Side-chain changes in a minibinder for a Parcubacteria acylphosphatase

The target, an acylphosphatase from the Parcubacteria group: MAKKRIEARISGRVQVVMYRDFAVRRACSLGVVGEVWNEDDGTVSLVGEGEEEQLRAFEGELKKGSLLSHVERVDIARKEATGEFKDFRIKYEDL

The starting minibinder, 64 residues long: GLSDREAAELYRNLMIRYMQSRGAGLSDDEIADIFSVEIKKFYPGYSDEDIRELAEDFLAAADQ

Structure prediction before any mutation:
Amino acid sequence: MAKKRIEARISGRVQVVMYRDFAVRRACSLGVVGEVWNEDDGTVSLVGEGEEEQLRAFEGELKKGSLLSHVERVDIARKEATGEFKDFRIKYEDL
Amino acid sequence: GLSDREAAELYRNLMIRYMQSRGAGLSDDEIADIFSVEIKKFYPGYSDEDIRELAEDFLAAADQ
């Protein structure tokens, strides 16, 4: 079972609306590992690794967004999985 | 997604329900049901399953 990788950049009202928490909960539910973080420009970035079907479902969730969010665009690049992640977590700048 | 005004309105409504429900000692399941009713007003096209997931997300955040 070949793992795949997505690298996503999410634009819109996506910070301070529990979007990163939403991403963690959905990734855990779908078996996707990786990390998500805020960018200084107001976007959210993430890396997700998992089976192709799991990643497609995760992408659908990212486009829906969290309860109070407004997702305008999701830019996705696809790559080979690195295998570097064991869970899905929020990445903080000072860590 | 919601406009800024809709997001503010929904947040306010859910926090009022949260405070009332925790004060009344309702279970998480009961609170999520109450949240689902409020959220459906703003997301009428979402399935009940999607609405429930959003309700559970908000409850988990509010408990923090």
């Amino acid at each position: 079972m070949a793992k795949k990788r997505i690298e996503a950049r999410i634009s819109g009202r996506v910070q301070v609306v529990m979007y990163r928490d939403f991403a963690v909960r959905r990734a855990c539910s779908l078996g996707v590992v990786g990390e998500v973080w805020n960018e200084d420009d107001g976007t959210v970035s993430l890396v997700g690794e998992g089976e192709e079907e799991q990643l497609r479902a995760f992408e659908g969730e990212l486009k829906k967004g969290s309860l109070l969010s407004h997702v305008e665009r999701v830019d996705i690049a696809r790559k080979e999985a690195t295998g570097e992640f064991k869970d899905f977590r929020i990445k903080y700048e000072d860590l | 997604g919601l406009s800024d005004r809709e997001a503010a309105e929904l947040y306010r409504n859910l926090m009022i329900r949260y405070m009332q429900s925790r004060g009344a000692g309702l279970s998480d399941d009961e609170i999520a049901d109450i949240f689902s009713v409020e959220i459906k007003k703003f997301y009428p096209g979402y399935s009940d399953e999607d609405i429930r997931e959003l309700a559970e997300d908000f409850l988990a955040a509010a408990d923090q």

The site centered on a target loop presenting Leu67 and Leu68, against which all three binder helices packed. Around it lay the target's Met18, the positively charged Arg13, Arg25, Arg26 and Lys64, and the acidic Glu61. All structures and binding effects described here were computed, not measured in a laboratory. Each mutant was built on and compared with the current lead, initially the starting design.

The first mutant, L14Y/E56P, replaced binder residues at the fringe: Leu14 grazed target Leu67, and Glu56 grazed target Arg25. It was a far poorer predicted binder. No reliable bound structure emerged. Proline may have disrupted helix 3, although the bulkier tyrosine could also have contributed.

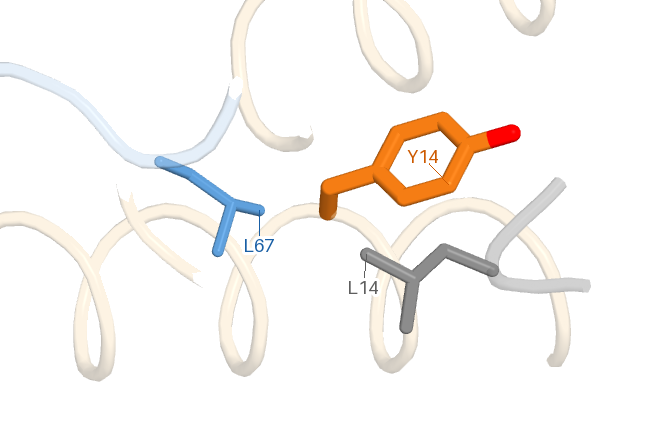
L14Y overlaid on the earlier pose, with the old side chain gray, the new one orange and target Leu67 blue. Each close-up shows one of several predicted models, with close polar atoms joined by dashes; only those that persist from model to model count as bonds in the text.

In L10M/I39P/L54I, all the original residues rested against target Leu67, and Leu10 also reached Leu68. The result was a large predicted loss. The binder could not be placed with confidence, perhaps because proline distorted helix 2 or because the changes together reshaped the surface holding Leu67.

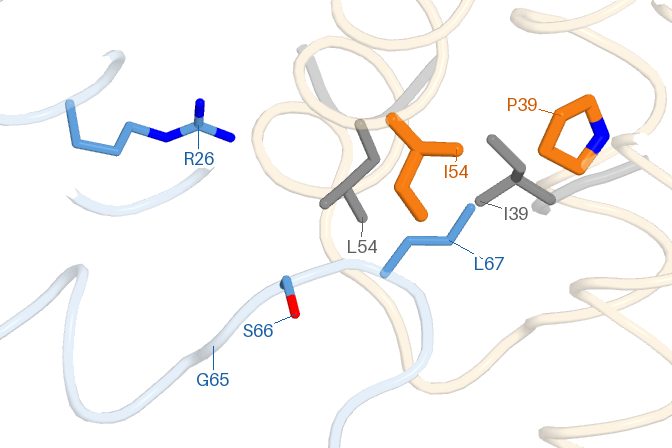
L54I and I39P on the earlier pose, near target Arg26, Gly65, Ser66 and Leu67.

D57E/F58Q/A60L altered helix 3, where Asp57 formed salt bridges with target Arg25 and Arg26, Phe58 packed against Met18 and Leu67, and Ala60 brushed Arg25. It was predicted to weaken binding greatly. The binding mode became uncertain. Exchanging a hydrophobic ring for a polar amide was a plausible cause, though not an isolated one.

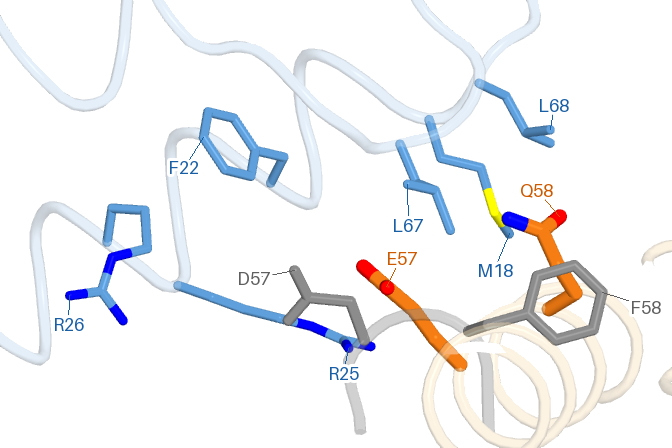
D57E and F58Q with target Met18, Arg25, Arg26 and Leu67.

The single change E53L removed a helix 3 glutamate that lay against target Arg26 and formed a salt bridge with it, while sitting close to target Glu61. This mutant was far superior by the score and became the current lead. Leu53 kept the packing against Arg26, and binder Ser3 gained a backbone hydrogen bond to target Arg13. Relief of repulsion from Glu61 probably outweighed the lost salt bridge, and arginine's hydrocarbon stem can accommodate a nonpolar neighbor.

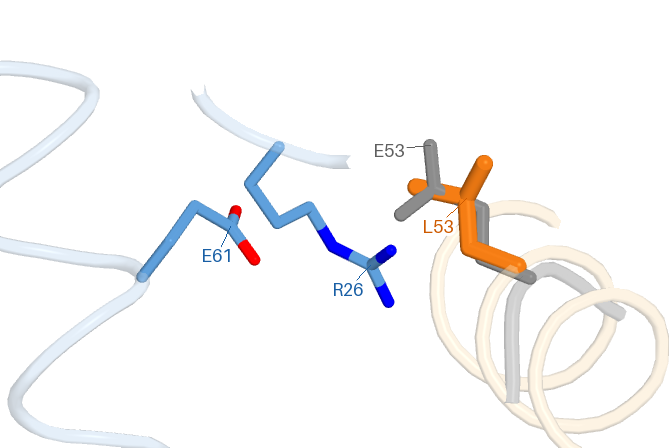
E53L beside target Arg26 and Glu61.

R17L/Y43K changed binder Arg17, which had no lasting target contact, and the loop residue Tyr43, which packed against target Leu67 and hydrogen-bonded to its backbone. Predicted binding was essentially unchanged, and the changes were not kept. Lys43 retained the packing without the hydrogen bond, and binder Leu53 lost contact with Arg26, suggesting that neither lost interaction was indispensable.

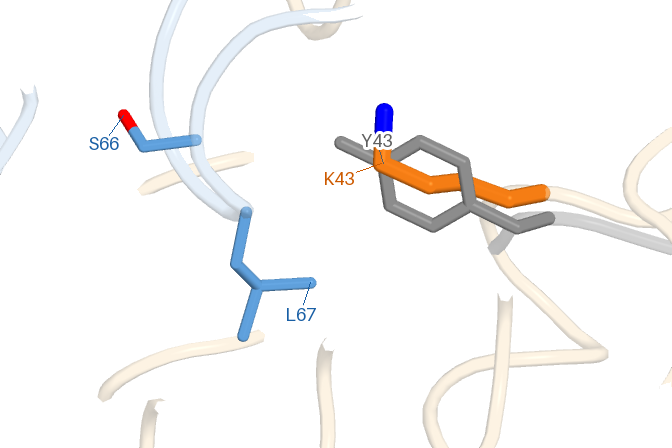
Y43K beside target Ser66 and Leu67.

Next came F58S/A60D, at binder residues that leaned on target Leu67 and skimmed Arg25, respectively. It was far inferior by the score. No dependable complex was modelled. Serine probably left Leu67 poorly covered, while aspartate may have made helix 3 less stable.

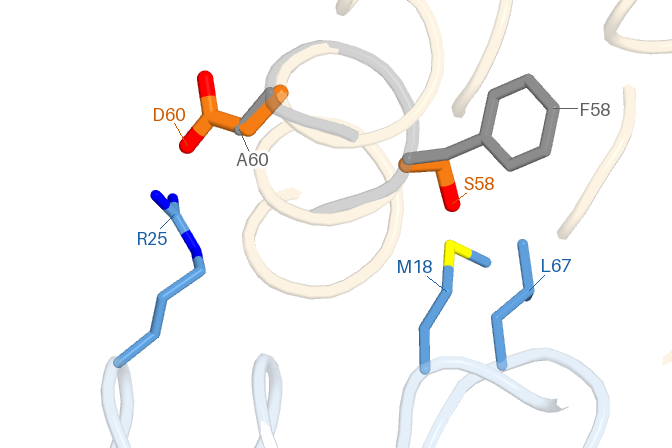
F58S/A60D on the earlier pose, with target Met18, Arg25 and Leu67.

A7R replaced the helix 1 alanine that sat against target Leu68. This change alone was predicted to weaken binding sharply. The binder had no convincing placement, which suggested that a long, charged side chain did not fit where a methyl group had.

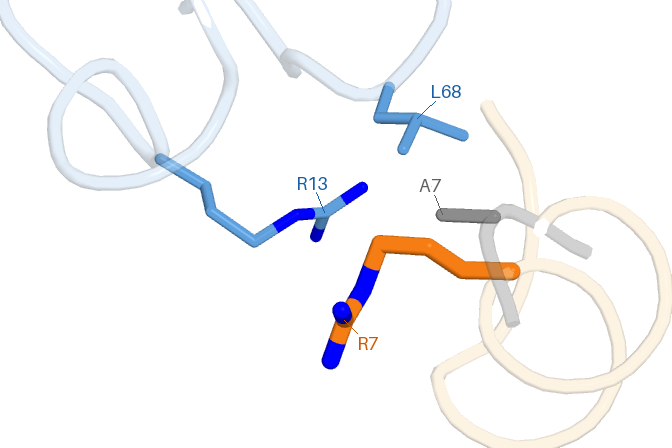
A7R with target Arg13 and Leu68.

Y46N/D57H changed a loop tyrosine lightly touching target Lys64 and the aspartate paired with target Arg25 and Arg26. A large predicted loss followed. The new contacts could not be established, but a mostly neutral histidine would be a poor partner for those arginines, and losing Tyr46 may also have mattered.

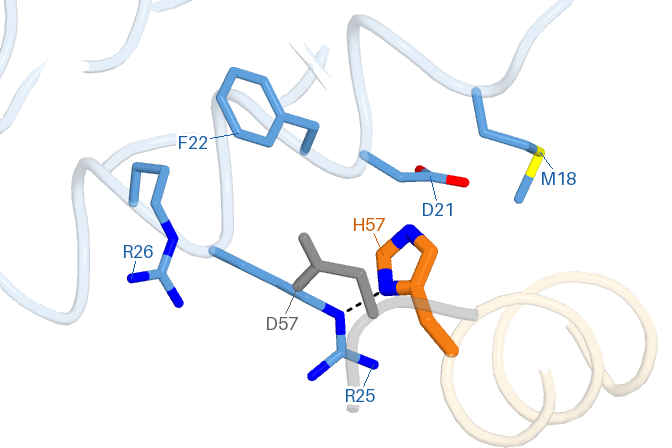
D57H among target Asp21, Phe22, Arg25 and Arg26.

Y11L/F58K exchanged the binder's aromatic rings lying on target Leu68 and Leu67, respectively. The mutant was a much poorer predicted binder. Its position on the target was unresolved. Putting a charge against Leu67 seemed a likelier cause than the still hydrophobic Leu11.

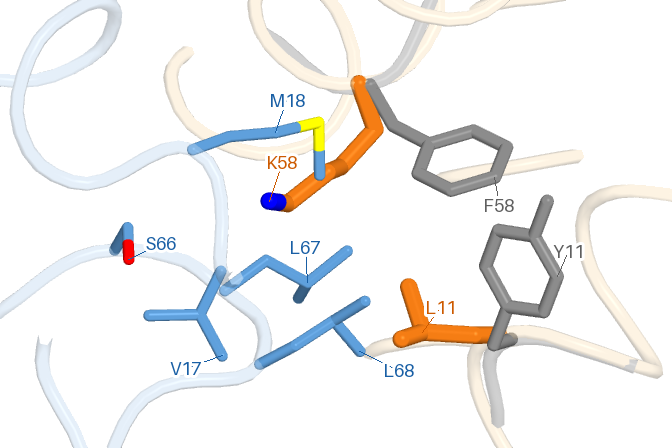
Y11L/F58K on the earlier pose, near target Met18, Leu67 and Leu68.

Y46D/L53E placed acids at binder Tyr46, on the edge of target Lys64, and Leu53, which lay against target Arg26. It was markedly inferior by the score. No trustworthy structure resulted. Restoring Glu53 presumably revived the repulsion from target Glu61, while the share due to Asp46 remained unknown.

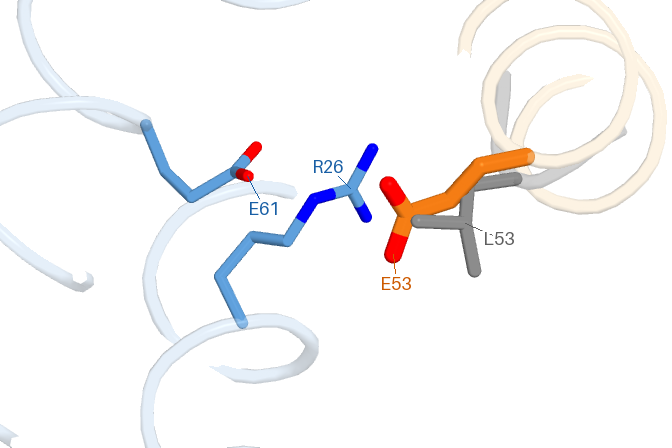
L53E with target Arg26 and Glu61.

In Y11A/L54W, the outgoing Tyr11 had contacted target Leu68, and Leu54 had contacted Leu67. The pair was predicted to strengthen binding and was carried into the current lead. Ala11 still touched Leu68, while Trp54 packed against target Ser66 and Leu67 and hydrogen-bonded to the backbone of Gly65. Binder Asp50 also gained packing against target Lys64. Tryptophan offers both a broad nonpolar face and a ring NH, which may have suited this loop, although neither change was tested alone.

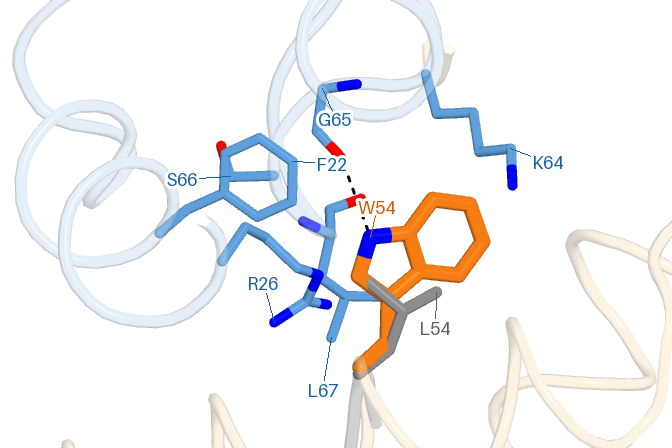
L54W along target Lys64, Gly65, Ser66 and Leu67.

G1N added a side chain to the binder's first residue, which had only glanced off target Ser69 and His70. It was a poorer predicted binder. Asn1 packed against His70, but binder Leu2 lost a backbone-to-backbone hydrogen bond with Ser69. Glycine's flexibility may have allowed that bond to form.

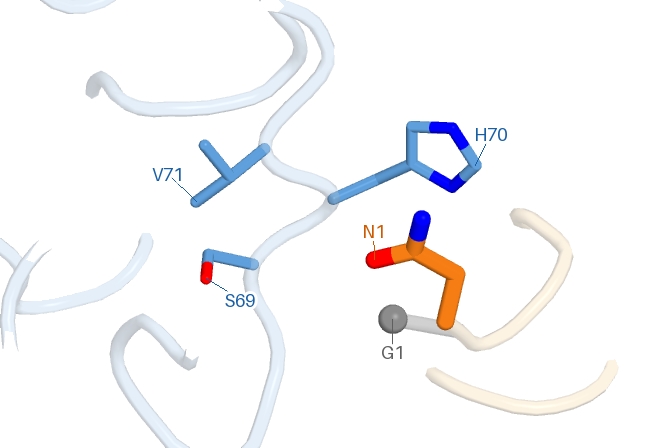
G1N near target Ser69, His70 and Val71.

L2R changed the neighboring leucine, whose backbone hydrogen-bonded to target Arg13 and Ser69. The predicted loss was large. No clear binding mode remained. Backbone contacts alone did not explain this, though the new positive charge may have been repelled by Arg13.

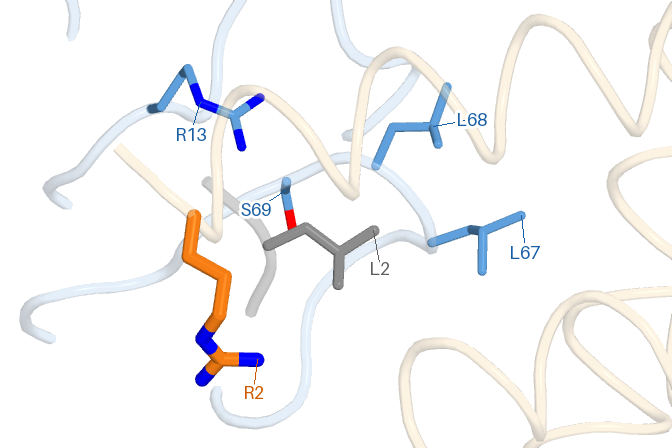
L2R on the earlier pose, with target Arg13, Leu68 and Ser69.

D4Y/A11D/Y43R involved binder Asp4, salt-bridged to target Arg13; Ala11, against target Leu68; and Tyr43, packed against and hydrogen-bonded to target Leu67. It brought a predicted gain and became the current lead. Tyr4 now lay against Arg13, Asp11 still touched Leu68, and Arg43 kept the Leu67 packing while hydrogen-bonding to the backbones of Ser66, Leu67 and Ser69. Binder Leu2 gained contact with Leu68, and Trp54 traded packing against Ser66 for Lys64. Arginine's ability to donate hydrogen bonds to several carbonyls may have helped, but the gain belonged to the combination.

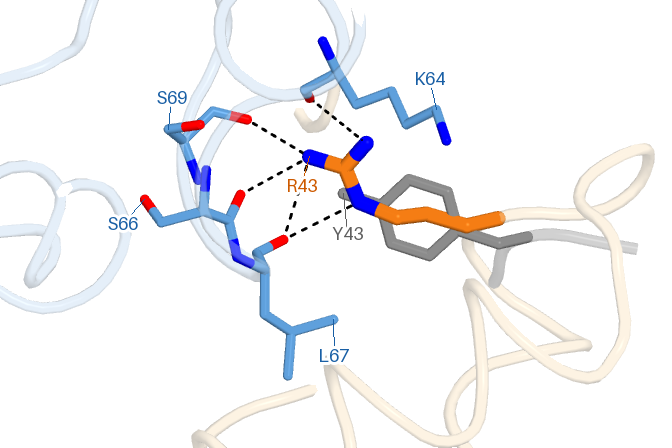
Y43R with target Lys64, Ser66, Leu67 and Ser69.

I39R/E56T replaced the helix 2 isoleucine against target Leu67 and the glutamate that scarcely reached target Arg25. It was far inferior by the score. The complex could not be modelled reliably, possibly because a charge had entered the hydrophobic cluster around Leu67. Threonine is also less favorable in a helix than glutamate.

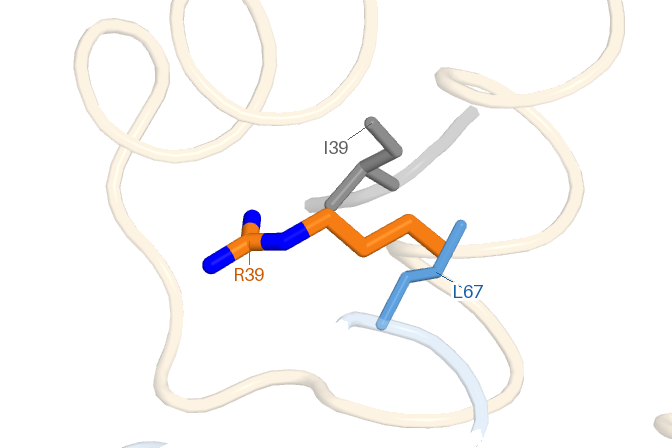
I39R beside target Leu67.

L2Y/W54A/A61Y changed binder Leu2, in contact with target Arg13, Leu68 and Ser69; Trp54, against Lys64, Gly65 and Leu67; and Ala61, just within reach of Met18. It was predicted to weaken binding severely. Its bound arrangement was uncertain. Alanine could supply neither tryptophan's surface nor its ring hydrogen bond, and the tyrosines may have caused crowding.

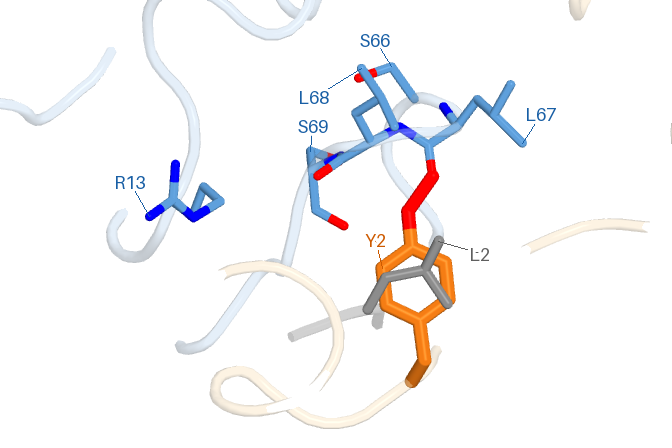
L2Y near target Arg13, Leu68 and Ser69.

In A7E/R43W/L53E, the original Ala7 met target Leu68, Arg43 bonded to the target's loop backbone, and Leu53 met target Arg26. This was a far poorer predicted binder. It lacked a credible placement, and each change was suspect: a charge against Leu68, fewer hydrogen-bond donors, and an acid back near target Glu61.

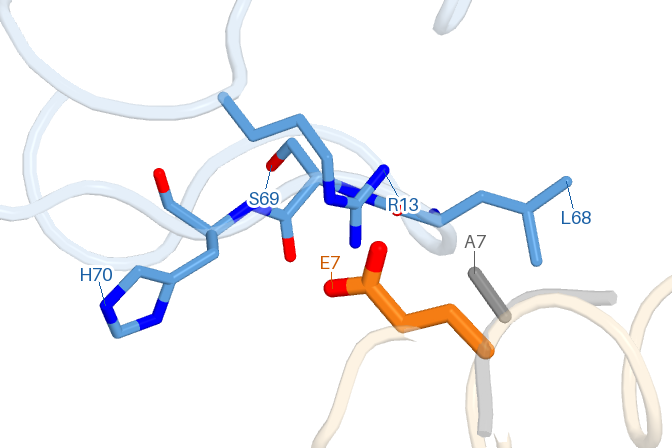
A7E on the earlier pose, with target Arg13, Leu68, Ser69 and His70.

S3Y/L53D altered the serine whose backbone bonded to target Arg13 and the leucine against target Arg26. It produced a large predicted loss. No contacts could be assigned with confidence. Asp53 may have been repelled by target Glu61, as glutamate seemed to be, though a cost from Tyr3 could not be excluded.

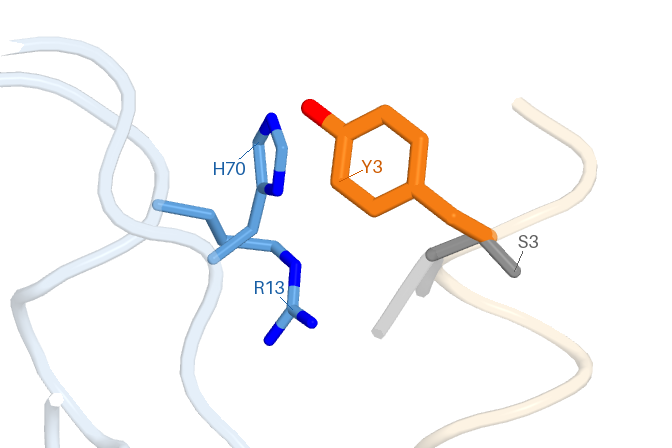
S3Y with target Arg13 and His70.

The best design overall came from the D4Y/A11D/Y43R mutant. It differed from the start by D4Y/Y11D/Y43R/E53L/L54W and was a far better predicted binder, with a confidently modelled interface.

Its sequence: GLSYREAAELDRNLMIRYMQSRGAGLSDDEIADIFSVEIKKFRPGYSDEDIRLWAEDFLAAADQ

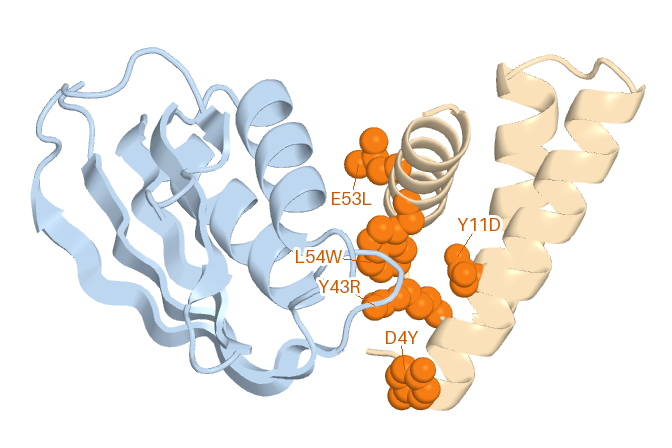
The final complex, with the target pale blue, the binder pale orange and side chains differing from the start as orange spheres.

The predictions favored a hydrophobic cradle for target Leu67 and Leu68, built from binder Leu2, a small Ala7, Leu10, Ile39, Trp54 and Phe58. They also favored designs whose side chains donated hydrogen bonds to that loop's backbone, as Trp54 and Arg43 did, though both arrived alongside other changes. Position 11 was tolerant, touching Leu68 as tyrosine, alanine or aspartate.

Around the cradle, the favored binder paired Asp57 with target Arg25 and Arg26 and Asp50 with Lys64, but kept a nonpolar leucine at position 53, near target Glu61. Its N-terminus retained Gly1 and met target Arg13 through backbone hydrogen bonds and Tyr4. The predictions argued most directly against an acid at 53 and arginine at 2 or 7. Less directly, through combined changes, they argued against polar residues at 39 or 58, replacing Asp57, shrinking Trp54 and putting proline in the helices.